Side-chain changes in a minibinder against an Acetobacteraceae recombinase family protein

The binder covered a largely helical, hydrophobic surface of a recombinase family protein from Acetobacteraceae, where leucines and phenylalanines lay among charged residues. Binding was judged throughout from predicted structures, and nothing was measured.

Target sequence: MGKYGYARVSTSRQQTDNQVTDLLREGVNEDSIVTETISGATSWKTRPALKRLVRKLHAGDTLIVAKLDRLGRNALDVLTLIDVLKKRGVAVRILNLGIDTSGAGGKLFLLLLAGFAEFERNIIRERVLSGLETAKARGTRLGRRPSLLEEDLAQARRLKAQGLSAREVAKLLHVSKMTAWRAMNS

Starting binder, 63 residues: SLIKQLYDLFYKPIEKDFGGDPEKVKKMMKVLRKEIKKIRKNGPDNFMSILISLIAAILDVDQ

This is the structural model for those sequences.
């Protein structure tokens, strides 16, 4: 049963020293601390060092991070990681919050995280709908087309990156699910 | 509205965990209102910061 640490910075000029110091104080061996230079805007699934670390974690292990935002780009991304680890019997400890997902406050933390993930999706949907309503008000001058413009393709890719499904993107852009899927993967 | 969305998403789960302590529920609702004002002023790019602030405040109330 081991303690593992993860530290992340966005640029090579930044240093992980404060995060590493906090992890060492928590009892993580230096050899069990993984560091990574990668954008915080990337999913945990696309972070090579974090993904390798997650693959080796087993029941009874604990993953420790200095801050919540080290684990993912948004609430949904963090929630999916924690759910994967919980199913394996791996606890997550977040030092700046005093949280351990196996502890007494773990359930409340997960409920709040799930609520924020849904809130984030609702706000993203409202922004896209507001932008579409503005474009629709002007779109009588632009005409209506069965296919997507390049700007719409970029929007579909952004919506995919934010965690929306092909069905949700299709509804927002008023296209078929297949067209949305193609745009999201372009 | 954002206040209603946060209320609907958080109130019932939190009431189940804090329902025997109305002062904790009051404090949490005050924190939610404060954080919603920040979202309206600054936009949704602050969601991780807001999540961290909210969780820290609720854990302090729980202790």
């Amino acid at each position: 049963m081991g303690k593992y640490g993860y530290a992340r910075v966005s640029t090579s000029r930044q240093q992980t020293d404060n995060q590493v110091t906090d992890l060492l104080r928590e009892g993580v061996n230096e050899d069990s601390i993984v560091t990574e230079t990668i954008s915080g805007a990337t999913s945990w699934k696309t972070r090579p060092a974090l993904k390798r670390l997650v693959r080796k974690l087993h029941a009874g292990d604990t993953l420790i991070v200095a801050k919540l935002d080290r684990l993912g780009r948004n609430a949904l991304d963090v929630l999916t990681l924690i759910d994967v680890l919980k199913k394996r019997g791996v606890a997550v400890r977040i030092l700046n919050l005093g949280i351990d997902t196996s502890g007494a406050g773990g359930k409340l933390f997960l409920l709040l995280l799930a609520g924020f993930a849904e809130f984030e999706r609702n706000i993203i949907r409202e922004r896209v709908l507001s932008g579409l309503e503005t474009a629709k008000a002007r779109g009588t001058r632009l005409g209506r087309r069965p296919s997507l413009l390049e700007e719409d393709l970029a929007q579909a890719r952004r919506l995919k990156a934010q965690g929306l499904s092909a069905r949700e993107v299709a509804k927002l852009l008023h296209v078929s699910k297949m067209t949305a899927w193609r745009a999201m993967n372009s | 509205s954002l206040i209603k969305q946060l209320y609907d998403l958080f109130y019932k789960p939190i009431e189940k965990d804090f329902g025997g302590d109305p002062e904790k529920v009051k404090k949490m609702m005050k924190v939610l209102r404060k954080e919603i004002k920040k979202i309206r002023k600054n936009g949704p790019d602050n969601f991780m910061s807001i999540l961290i602030s909210l969780i820290a405040a609720i854990l302090d109330v729980d202790q």

The binder's first and third helices lay against a target helix bearing L108, L112, F116 and F119, and the third also reached target L68 and L97. Each trial altered the current lead, initially the starting binder, and was compared with it. Changed residues always belong to the binder, and the partners they touch to the target.

1. F10→Y added a hydroxyl to a first-helix ring that packed against target L112 and F116. The variant ranked worse. It could not be placed confidently on the target, which left the cause unclear, and the change was dropped.

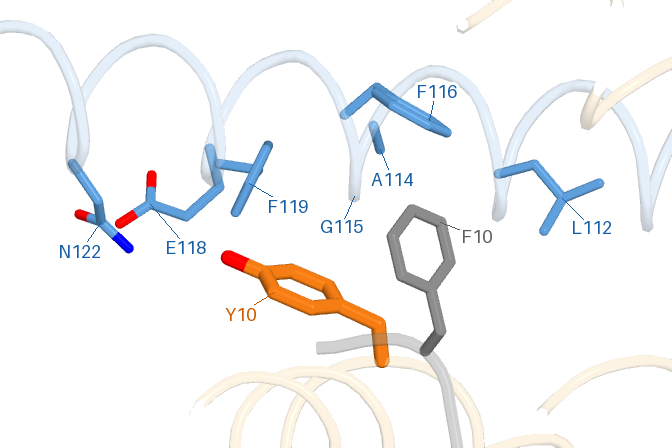
F10→Y laid onto the earlier pose near target L112, F116 and F119, with the old side chain gray, the new one orange and target residues blue. Here and below, any dashes link polar atoms that lie close in one sampled model; the text counts only contacts that most of the models share.

2. I52→W enlarged a third-helix residue resting on target L68. Binding was predicted to be weaker, and I52 stayed. No reliable pose emerged; the bulky indole may have been hard to accommodate there.

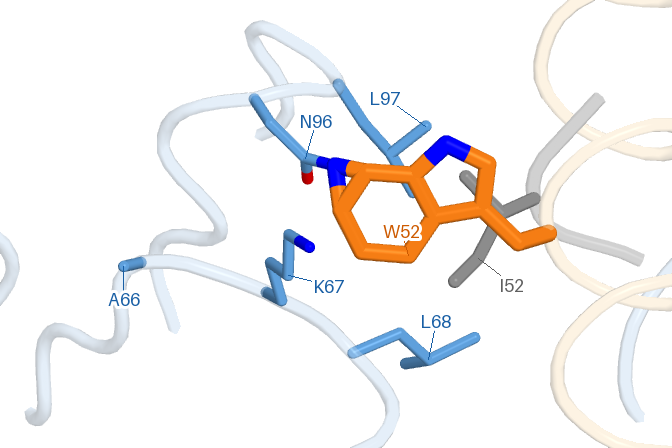
I52→W near target L68, N96 and L97.

3. I52→A instead trimmed the side chain that met L68. The ranking was essentially unchanged, as was the current lead. Alanine only grazed L68 and L97, suggesting that close packing at this position was dispensable.

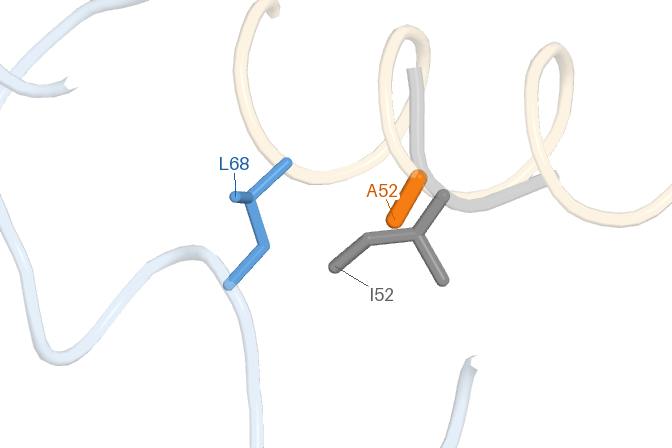
I52→A beside target L68, with the old binder laid onto the new pose.

4. F10→V, P44→Q and F47→K were combined. F10 lay against L112 and F116; in the third helix, P44 brushed I123 and R127, and F47 contacted F119, E120 and I123. This variant ranked worse and was discarded. It lacked a dependable pose. Removing two aromatic rings may have cost hydrophobic packing, but no single change could be blamed.

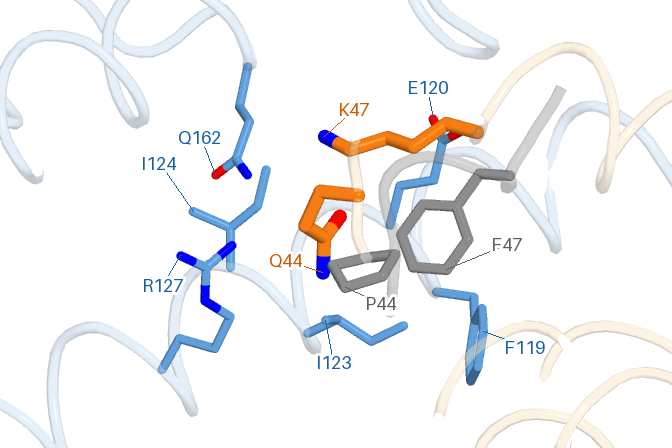
F47→K and P44→Q near target F119, E120, I123 and R127.

5. L54→M put a more flexible side chain at a third-helix contact with target F116. Predicted binding stayed level, and leucine was retained. Methionine also packed on F116, apparently an adequate hydrophobic substitute, although binder D17 lost touch with L108.

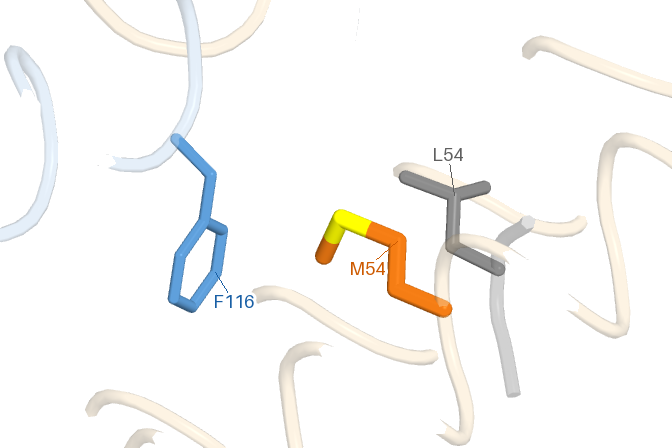
L54→M beside target F116.

6. L6→V shortened a first-helix contact with target F119, while F47→K replaced the ring against F119, E120 and I123. The pair was predicted to bind more weakly and was not kept. Its pose was uncertain. Lysine's charge may have been unwelcome among the hydrophobic partners, though that change was never tested alone.

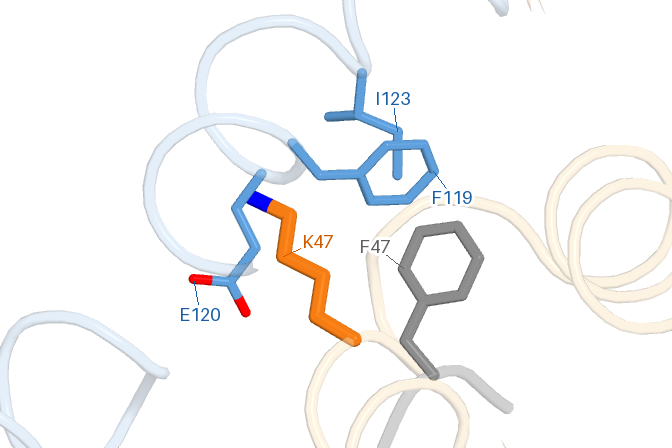
F47→K near target F119, E120 and I123.

7. M48→D, at a third-helix position touching L68, D69 and N74, was paired with I52→W, beside L68. The result ranked below the current lead, which stood. Again no trustworthy pose was found. Aspartate might have repelled target D69, but the tryptophan had already lowered the ranking by itself.

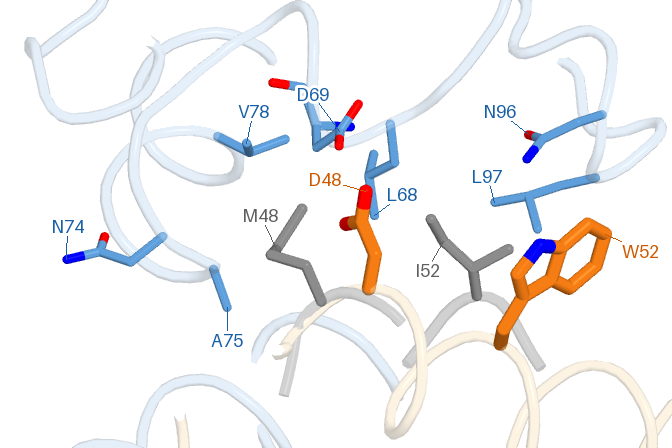
M48→D and I52→W near target L68, D69, N74 and L97.

8. F18→Y, P44→A and M48→L altered, respectively, a first-helix contact with L108, a glancing one with I123 and R127, and one with L68, D69 and N74. Together they made no clear difference to the ranking and were set aside. Y18 kept L108, A44 had no stable partner, and L48 added V78 to methionine's contacts. Elsewhere, binder P13 gained L112 while binder L9, L54 and I58 lost contacts, so gains and losses may have cancelled.

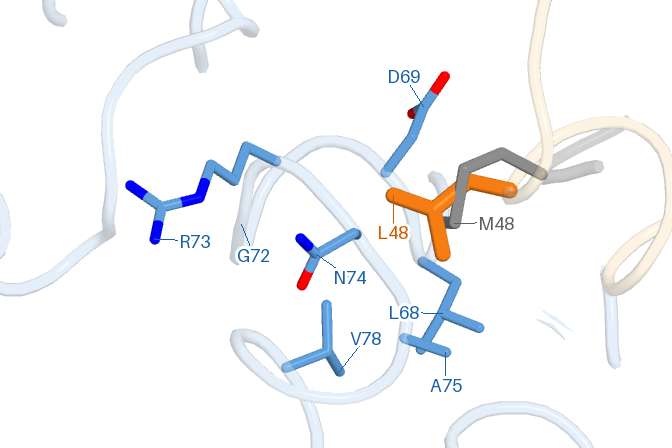
M48→L near target L68, D69, N74 and V78.

9. L9→I changed a first-helix residue against E118 and F119, and F47→L replaced the ring touching F119, E120 and I123. The variant ranked better and became the current lead. I9 packed on G115 and F119, L47 on F116, and binder Q5 lost its hydrogen bond to N122. Both new side chains had turned from glutamates toward nonpolar surface, a plausible benefit that could not be assigned to either alone.

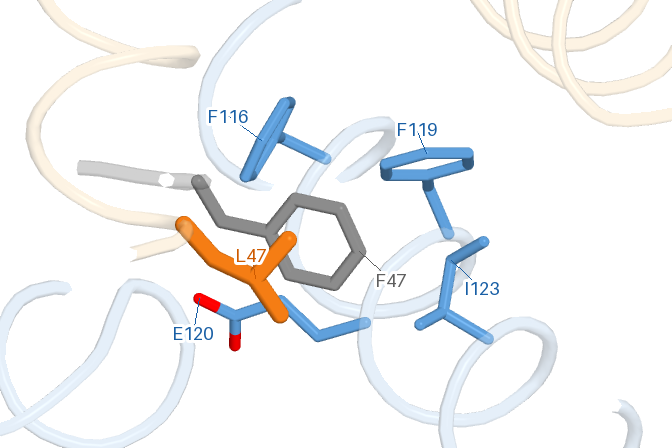
F47→L near target F116, F119, E120 and I123.

10. I9→Q placed an amide where isoleucine met G115 and F119. Weaker binding was predicted, so I9 remained. Glutamine touched E118 and F119 but left G115, while binder M48 gained R73. A hydrophobic side chain probably covered the exposed helix surface at this glycine more effectively.

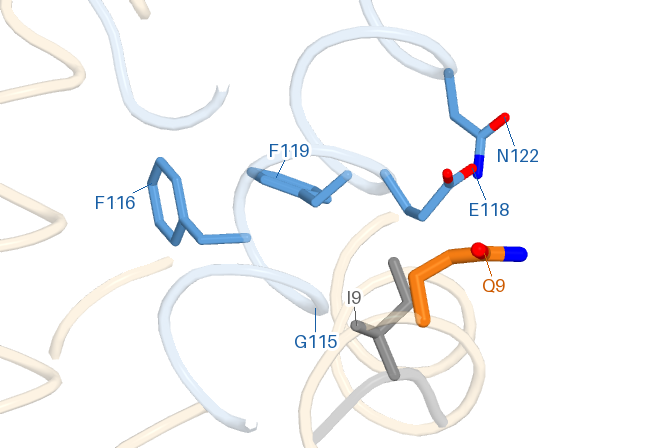
I9→Q near target G115, E118 and F119.

11. A56→R lengthened a third-helix residue that scarcely reached target L97. It ranked worse and was not adopted. Arginine packed on L97, and binder I14, I39 and P44 gained contacts, but binder L51 lost A75 and I52 lost D69. The long, charged side chain may have shifted the third helix unfavorably.

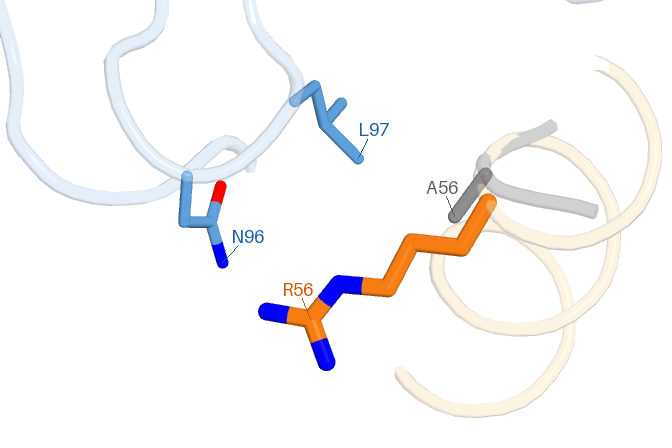
A56→R near target N96 and L97.

12. D17→H replaced a first-helix carboxylate lying against target L108. Predicted to bind more tightly, this variant took over as the current lead. Histidine contacted both K107 and L108. A largely neutral ring probably suited the leucine and the lysine's hydrocarbon stem better than a charged group did.

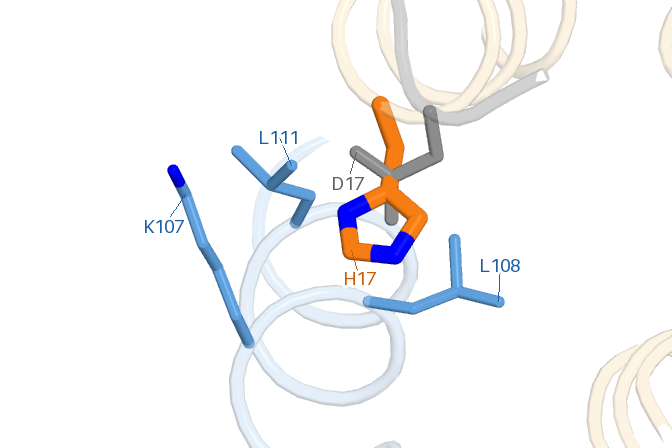
D17→H near target K107, L108 and L111.

13. F10→A removed the ring packed against L112 and F116. The ranking fell, and the change was discarded. Alanine made only faint contact with L112, presumably leaving a gap for which new contacts, from binder L2 to I123 and L54 to F116, did not compensate.

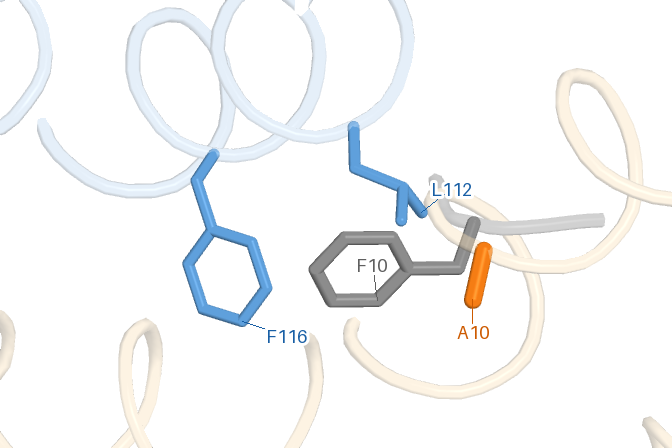
F10→A near target L112 and F116.

14. F10→Y was tried again at the contact with L112 and F116, now in a binder carrying I9, H17 and L47. It ranked better and was carried forward. Tyrosine packed on L111, L112 and G115 and hydrogen-bonded to the backbone of L112 and F116. Binder Q5 regained its bond to N122, I9 reached E118 and I14 reached L111, while L6 loosened from F119. The intervening changes may have positioned the ring so that its hydroxyl found partners, which would explain the contrast with the first trial.

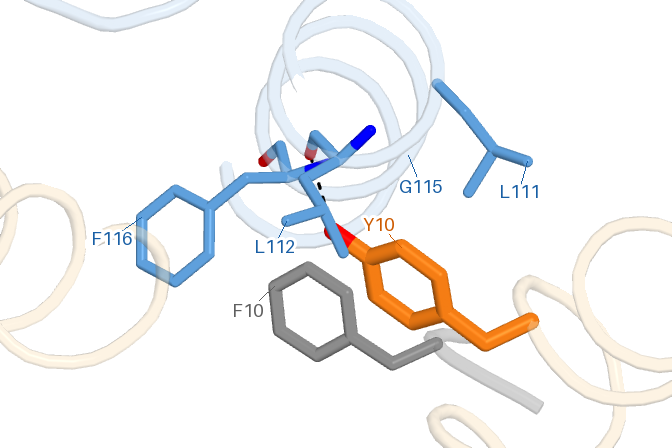
F10→Y near target L111, L112, G115 and F116.

15. L6→V, N42→A and V61→A were made together. L6 by now hardly touched F119, and neither N42, in a loop, nor V61, in the third helix, had a lasting target contact. Tighter binding was predicted, making this the current lead. V6 packed on F119, the A42 backbone hydrogen-bonded to R127, and A61 remained without a partner. Binder I39 gained F116 and L51 gained L113, whereas P44, L47 and L59 lost contacts. The binder may have settled into a better fit, but the individual contributions were unresolved.

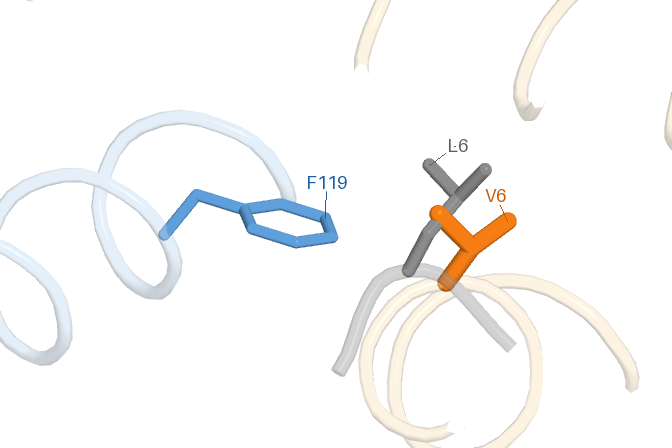
L6→V beside target F119.

16. R40→I, in the second helix, and D45→T, in the third, removed two charges that had no persistent target contact. The variant ranked about level and was not kept. Neither replacement engaged the target, which probably explained the indifference, although binder P44 and L47 regained contacts and M48 lost L68.

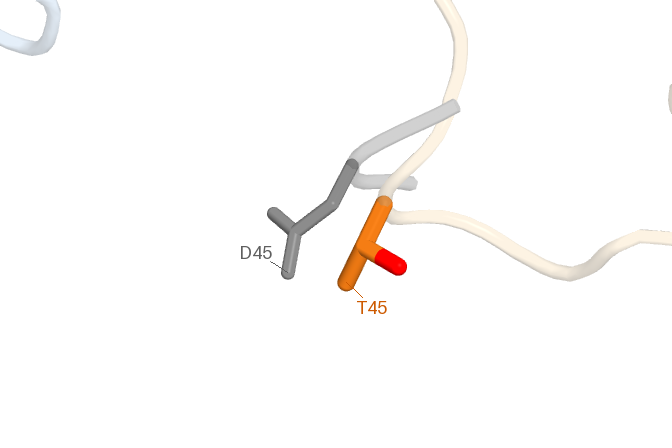
D45→T, with no target residue close enough to be drawn.

17. I58→L moved the branch point of a third-helix side chain touching L108 and L112. Predicted binding was much the same, and I58 stayed. Leucine held only L112, but binder L59 and D62 reached L108, perhaps making up the loss.

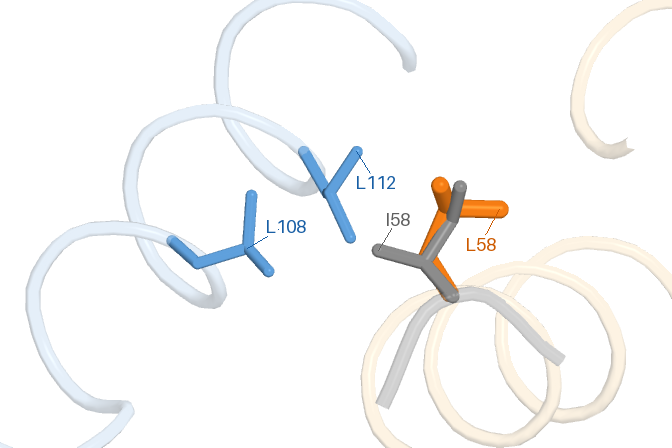
I58→L near target L108 and L112.

The best design overall came from trial 15 and carried L6→V, L9→I, F10→Y, D17→H, N42→A, F47→L and V61→A. It ranked far better than the starting binder, and its interface was predicted with confidence.

Final binder: SLIKQVYDIYYKPIEKHFGGDPEKVKKMMKVLRKEIKKIRKAGPDNLMSILISLIAAILDADQ

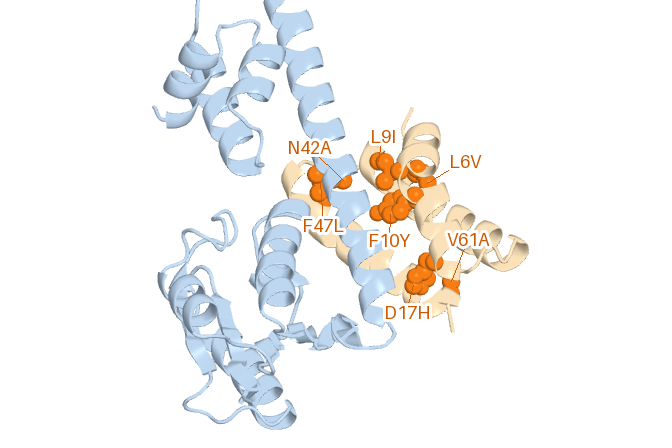
The final complex, with the target pale blue, the binder pale orange and side chains that differ from the start as orange spheres.

The predictions favored hydrophobic coverage of the target helix from L108 to F119. Binder V6 and I9 covered F119, while I36, I39, I50, L51 and L54 gathered around F116. Binder M48, I52, I55 and L59 extended the interface across target L68, L97 and I99. Position 10 called for an aromatic ring, with tyrosine preferred only in the later background, where it bonded to the target backbone. Histidine was favored over aspartate at 17, beside target K107 and L108. Hydrogen bonds from binder Q5 to N122 and from the A42 backbone to R127 bordered this core, and positions 54 and 58 tolerated similar hydrophobic replacements. The predictions disfavored glutamine at 9, alanine at 10, tryptophan at 52 and arginine at 56, and also, less certainly because they appeared only in combinations, lysine at 47 and aspartate at 48.